The target was an ArsR family transcriptional regulator from Bacillales.

Target sequence: MNNPQAIFPLQLECTLYFETNQYAYETVEGLSLRLGRNAADLVKTLEHLVKLDILQVDGEGLNAVYCYNQPKLVSGVELSWEKS

Starting minibinder sequence: GASYKEIIERLLRKKGKRQNAGEVSPEDFAKFMNLLQTLLDGYKATDSQDLKSRIRDTMLRKRKILNSLSNEILGEQIENAKEWRRQVSELFD

Computed backbone of the complex, before any changes:
Amino acid sequence: MNNPQAIFPLQLECTLYFETNQYAYETVEGLSLRLGRNAADLVKTLEHLVKLDILQVDGEGLNAVYCYNQPKLVSGVELSWEKS
Amino acid sequence: GASYKEIIERLLRKKGKRQNAGEVSPEDFAKFMNLLQTLLDGYKATDSQDLKSRIRDTMLRKRKILNSLSNEILGEQIENAKEWRRQVSELFD
């Protein structure tokens, strides 16, 4: 019944960070310093957000870099200038 | 291994290669709905009133974006968007 939700507060903090800093590129260690959270706890959260396609990642191990995966919307509201 | 600079350049190229010439893929709407659901789940799960306030503000901004999208654009996400809006209305309206 229960899903593994031991990192919900951290998942939320990461989601808000990237949503409000949409041009940020962060390693786990970099994000740990910015949020004041343990890097080992962040890895699980970041991997989950990548699975949800909220973040993108490239690179391996400690060098992996995460960034916001902004959806392309045609409405033109806040995302009207999003061309790649 | 790849350097930090090389990794950033690859991520930038992926963003630069995306097309947005008036067509939006179903995957793009799924990404948006995953974000919306993550915010909603976080709101319900946190005990922190400071975080609840920040999530609420973010969710209300995202609701404005969602409301600007036609059902034809939403496609397969129509029911997910409808349920998300229903829950947001119950919480905040």

All structures and effects on binding described here were computed, not measured.

## Variant 1: G22S and K31A

With G22S and K31A, the predicted complex seemed far more tightly bound, and this became the parent sequence. In the binder's first loop, G22 had lacked a steady partner, while S22 grazed target K72 and S75. On helix 2, A31 lay against target D53, as the lysine had. Binder K15, Q19 and A21 gained hydrogen bonds to target Q22, Q70 and K72, respectively, while binder R18 lost its backbone bond to target K72. The loop region may have settled better, but neither mutation can be credited alone.

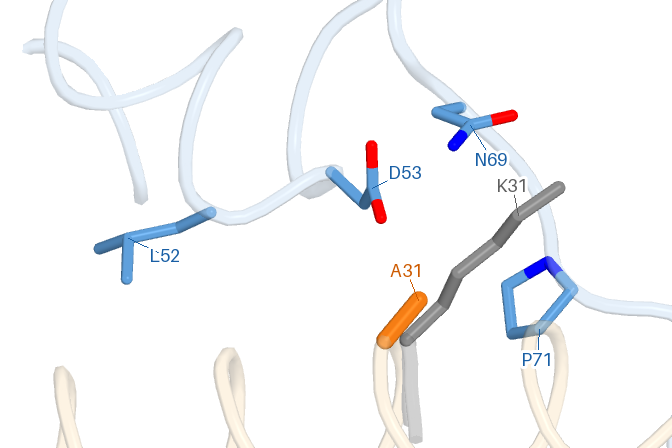
Binder K31A, with the old side chain in gray, the new one in orange, and target L52, D53, N69 and P71 in blue. Only one of the repeated predictions is pictured each time, with dashes for its possible hydrogen bonds; the text counts only contacts that most of the models share.

## Variant 2: D41T

With D41T in place, predicted binding was about the same as for the parent sequence, which was kept. On helix 2, D41 had rested against target F8. Threonine made no steady contact, and binder A45 also let go of that ring, suggesting that these contacts counted for little.

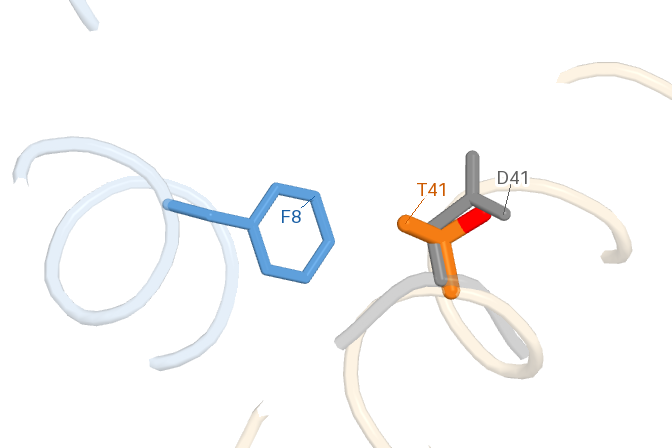
Binder D41T beside target F8.

## Variant 3: A21Q

What A21Q did to modelled binding was essentially nothing, and it was not carried forward. This loop residue hydrogen-bonded to target K72 through its backbone, which glutamine supplied just as alanine had.

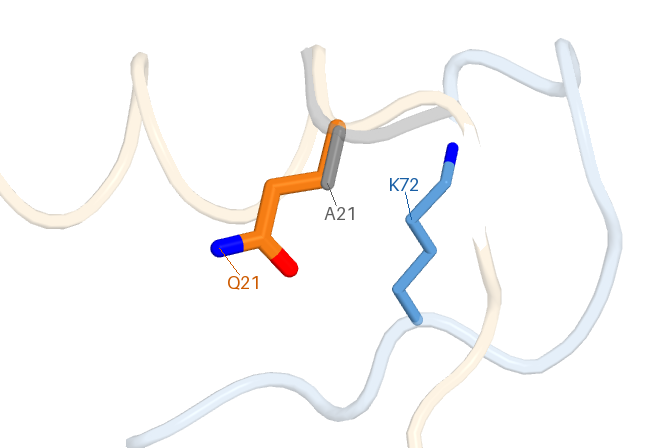
Binder A21Q with target K72.

## Variant 4: A31L

A31L was predicted to weaken binding greatly, so alanine stayed. Leucine kept the contact with target D53 and reached target P71, but farther along helix 2, binder N34 and D41 lost their packing against target L52 and F8. A bulky side chain here probably kept the helix from seating closely, which would also fit the earlier gain when lysine was removed.

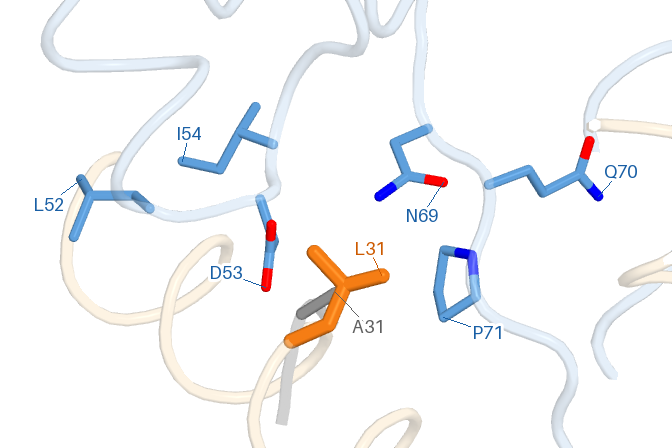
Binder A31L among target L52, D53, I54 and P71.

## Variant 5: F29V

With F29V, the modelled complex seemed more tightly bound, and the mutation joined the parent sequence. The phenylalanine on helix 2 had leaned on target L73, whereas valine only brushed it. The contacts do not explain why less packing should have helped.

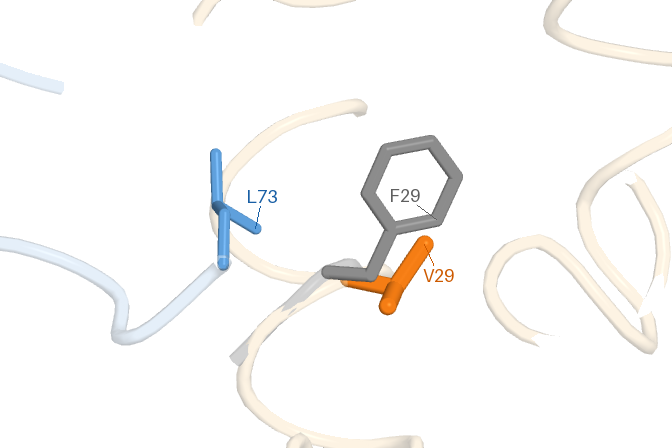
Binder F29V next to target L73.

## Variant 6: D28E and R61Y

With D28E and R61Y in place, computed binding was far weaker than for the parent sequence, and both were dropped. On helix 2, D28 had nestled against target P71 and K72 and hydrogen-bonded to the K72 backbone; the longer glutamate merely grazed K72. On helix 3, R61Y traded a faint contact with target E19 for one with L79.

Binder Q19 also lost its hold on target K72, and binder K15 left target C67, although binder R54 gained a hydrogen bond to target T20. I suspect the loss of the short aspartate, but the mutations were not separated.

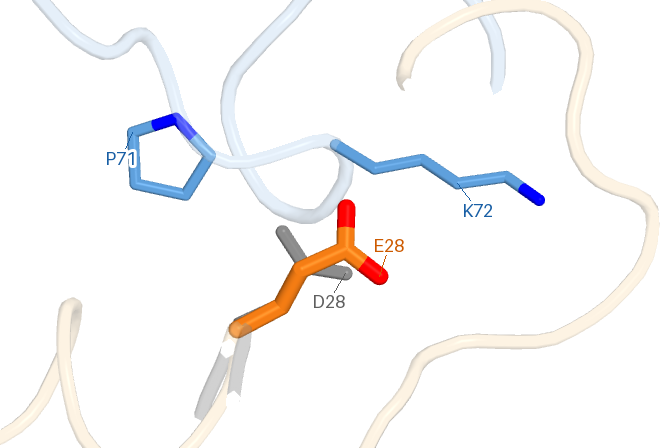
Binder D28E with target P71 and K72.

## Variant 7: D41T

D41T, now in a parent sequence carrying V29, did essentially nothing to predicted binding and was set aside. This time the aspartate had no steady partner and the threonine met target F8. The contact had reversed with the same outcome, again suggesting that it mattered little.

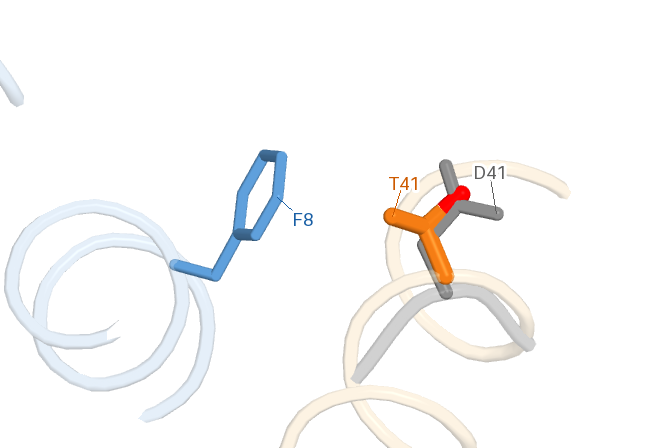
Binder D41T and target F8.

## Variant 8: E23K

E23K left computed binding as it was, and the parent sequence stood. The loop glutamate had skimmed target K72 and S75, and lysine skimmed only K72, while binder I7 picked up target N63. Such a peripheral position could apparently take either charge.

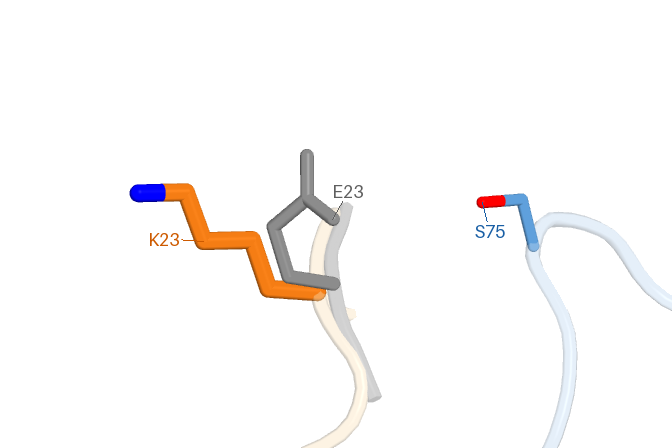
Binder E23K near target S75.

## Variant 9: F32D and A45S

With F32D and A45S, both on helix 2, the predicted complex seemed more loosely bound, and neither was kept. F32 had lain against target P71 and L73. Aspartate held those contacts, reached target V74 and hydrogen-bonded to the target backbone from K72 to V74. S45 touched target F8, as alanine had.

Binder R18 and V29 gained contacts with target K72 and L73, but binder K15 lost its hydrogen bond to target Y25, and binder Q19 lost its bonds to target Q70 and K72. Burying a charge in place of an aromatic ring may have cost more than the new bonds returned, though A45S could have contributed.

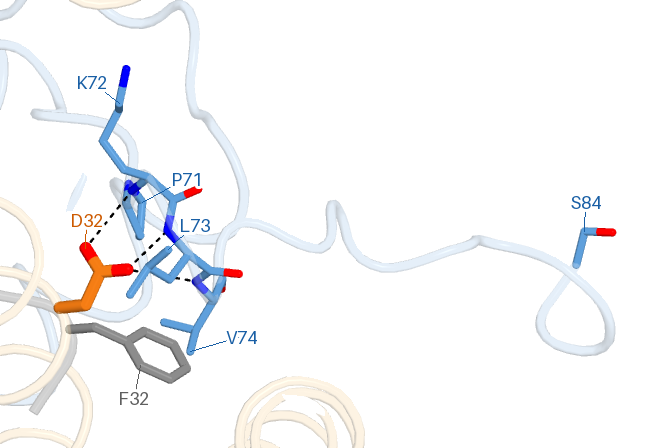
Binder F32D with target P71, K72, L73, V74 and S84.

## Variant 10: I65K

With I65K in place, modelled binding about matched that of the parent sequence, which was retained. On helix 3, isoleucine had made only glancing contact with target L73, K83 and S84. Lysine lay along target L73 and formed a salt bridge with target E82, while binder Q19 lost its packing against target K72. Surface salt bridges often add little because water competes for both charges, which may have applied here.

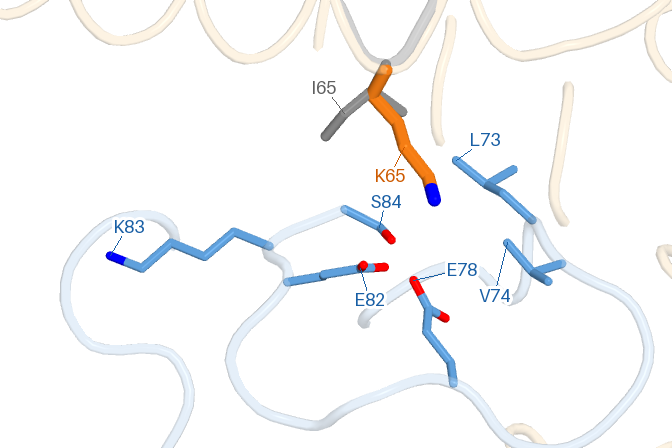
Binder I65K among target L73, E82, K83 and S84.

## Variant 11: K14T

The K14T variant made essentially no difference to predicted binding and went no further. On helix 1, lysine had lightly touched the target strand from Q56 to D58, and threonine just reached Q56. Elsewhere, binder T38 replaced N34 against target I54. The long, positive side chain appeared dispensable.

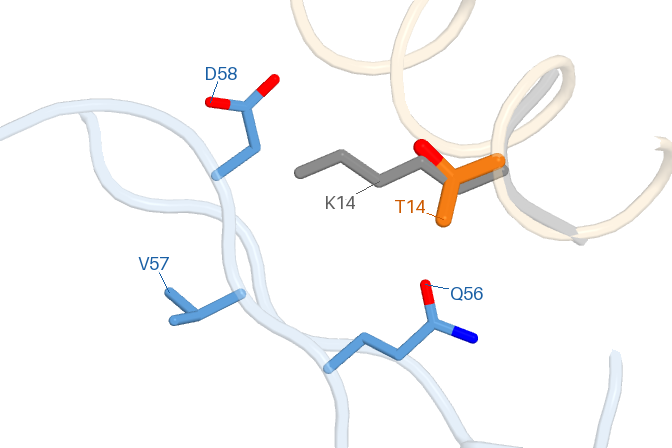
Binder K14T beside target Q56, V57 and D58.

## Variant 12: R18L and S22P

What R18L and S22P did to computed binding was weaken it, so both were discarded. On helix 1, R18 had hydrogen-bonded to target N69 and rested on target P71; leucine, with no polar tip, only brushed target Q56, N69 and K72. In the loop, S22 had shared a backbone hydrogen bond with target G76, which disappeared with proline, a rigid residue with no amide hydrogen. Either loss could account for the result.

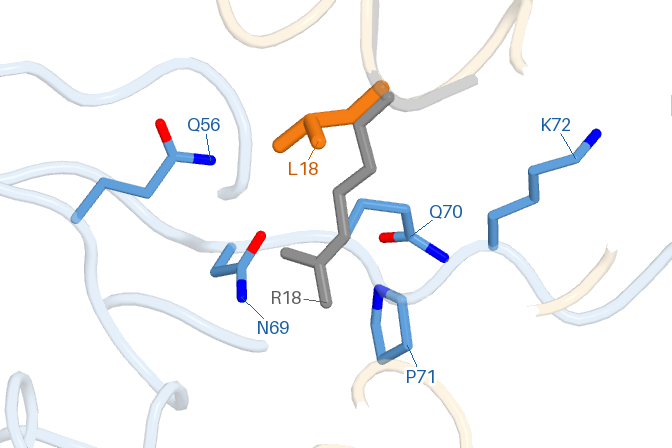
Binder R18L with target Q56, N69, P71 and K72.

## Variant 13: R18K

With R18K, the modelled complex seemed just as tightly bound, and arginine stayed. Lysine preserved the hydrogen bond to target N69, added one to the backbone of target Q70, and lay against target K72 instead of P71. Binder K15 gained a bond to the backbone of target Y68, while binder D28 lost its bond to target K72. A long, positive hydrogen-bond donor seemed sufficient here. Since the D28 bond could go without net harm, its loss alone may not explain variant 6.

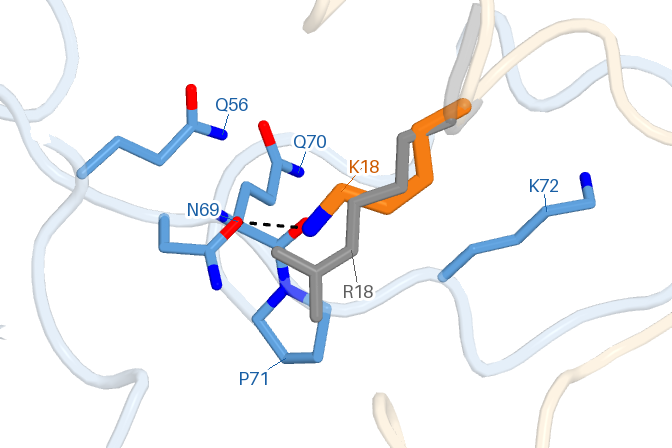
Binder R18K with target N69, Q70, P71 and K72.

## Variant 14: K14L and K15E

With K14L and K15E in place on helix 1, predicted binding was far weaker than for the parent sequence, and the pair was rejected. The binder could not be placed reliably on the target, so no new contacts could be read. K14 had only skirted target Q56 to D58, whereas K15 had hydrogen-bonded to target Y25 and the Q22 backbone while lying against Y25 and C67. Glutamate cannot donate hydrogen bonds as lysine does, and position 14 had tolerated threonine, so K15E was the likelier cause, though it was not tested alone.

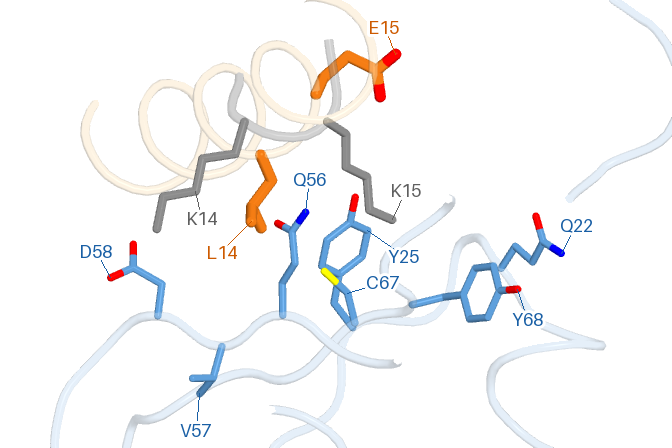
Binder K14L and K15E laid onto the earlier design's pose, with target Q22, Y25, Q56, D58 and C67.

## Variant 15: T58K

What T58K did to computed binding was essentially nothing, and the parent sequence was unchanged. On helix 3, threonine had touched target E19. Lysine added a salt bridge to it, a contact with target L16 and a hydrogen bond to target T20. The cost of ordering and desolvating a flexible side chain may have cancelled these gains.

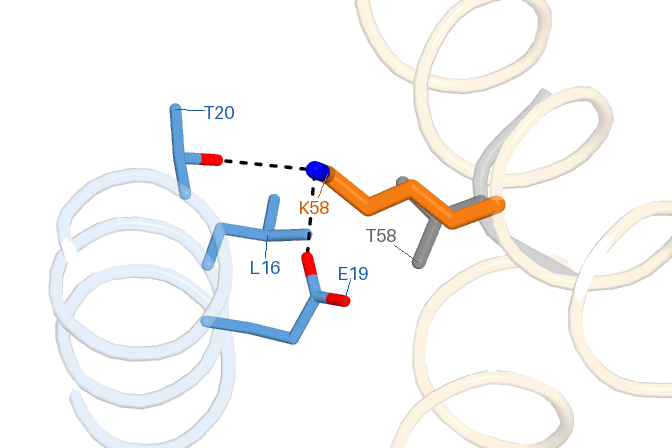
Binder T58K facing target L16, E19 and T20.

## Variant 16: I55A

I55A was predicted to strengthen binding and was taken into the parent sequence. On helix 3, alanine still met target L12, as isoleucine had. The gains came on helix 2, where binder T38, L39 and A45 picked up target I54, L16 and P9, respectively. Removing bulk probably let both helices settle closer to the target.

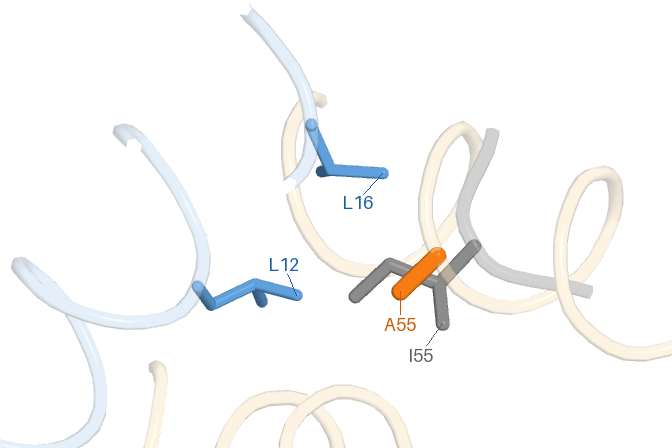
Binder I55A with target L12 and L16.

## Variant 17: I7L

With I7L, the predicted complex seemed as tightly bound as before, and isoleucine was kept. Either side chain on helix 1 covered target D58, G59 and V65, so the site seemed indifferent to branching. Binder Y4 and L11 gained contacts with target T27 and Q56 without evident benefit.

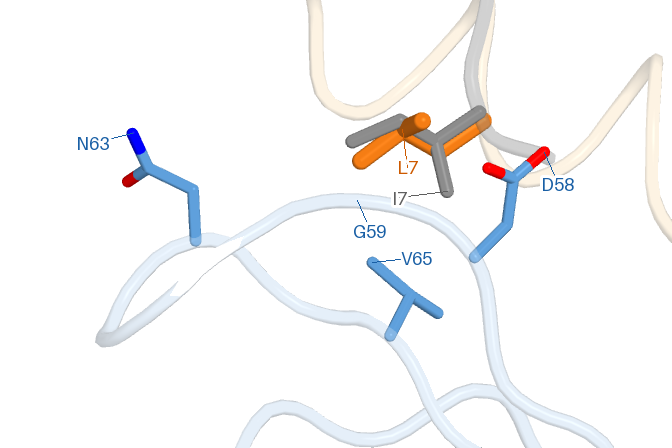
Binder I7L among target D58, G59, N63 and V65.

## Variant 18: R54D

With R54D in place, modelled binding was weaker than for the parent sequence, so arginine remained. R54 had reached from helix 3 to lie against target L16, which the short aspartate scarcely met. Binder K15 and A21 lost packing against target Y25 and K72, and binder K62 lost its hydrogen bond to the backbone of target S84, although binder R10 gained packing against target D58. Lost reach may have been responsible, as may a negative charge facing the target helix that bears E13 and E19.

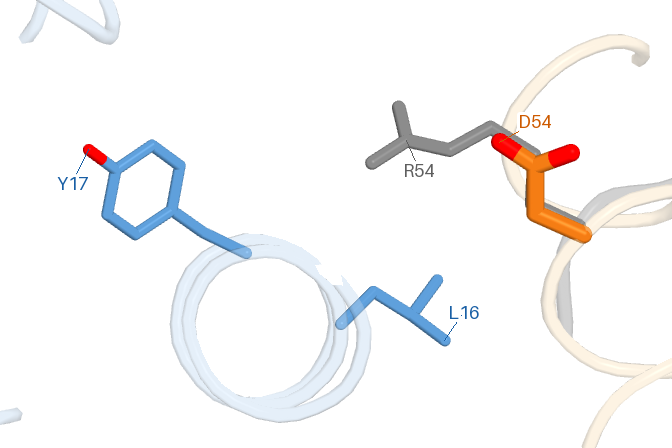
Binder R54D beside target L16 and Y17.

## The final design and what the target favored

The best design was variant 16, which carried G22S, F29V, K31A and I55A and was predicted to bind far better than the start.

Final sequence: GASYKEIIERLLRKKGKRQNASEVSPEDVAAFMNLLQTLLDGYKATDSQDLKSRARDTMLRKRKILNSLSNEILGEQIENAKEWRRQVSELFD

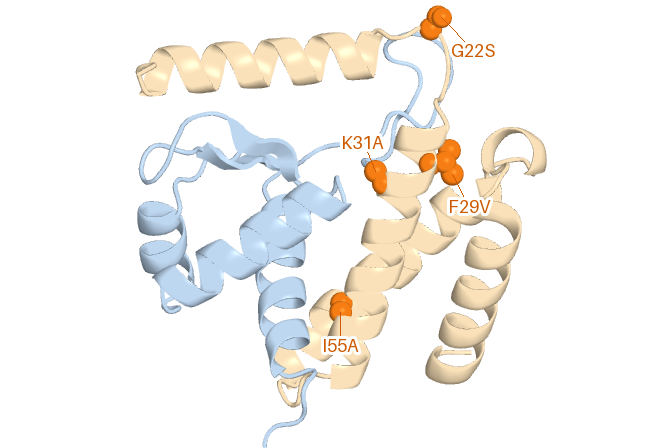
The whole final complex, with the target in pale blue, the binder in pale orange and side chains that differ from the start as orange spheres.

In this confidently predicted interface, binder Y4, I7, I8, L11 and L12 on helix 1 covered the target surface around Y25, V65 and C67. Binder R18, Q19, A21, V24, D28 and F32 held the target loop from N69 to V74, often through its backbone. Helices 2 and 3 lay against the target helix from F8 to E19, with binder R61 and K62 forming salt bridges to target E19.

The predictions favored small binder side chains at positions that seemed crowded: alanine at 31 and 55, and valine over phenylalanine at 29. Either arginine or lysine served at 18. On the less certain evidence of paired mutations, they also favored lysine at 15, serine at 22, aspartate at 28 and a hydrophobic ring at 32.

They disfavored leucine at 31 and aspartate at 54, along with the pairs that put an acid at 15 or 32, glutamate at 28 with tyrosine at 61, or leucine at 18 with proline at 22. Positions 7, 14, 21, 23 and 41 tolerated the single mutations tried, and extra salt bridges from 58 or 65 brought no predicted gain. Overall, the predictions favored trimming bulk while preserving the hydrogen bonds to the target's loops.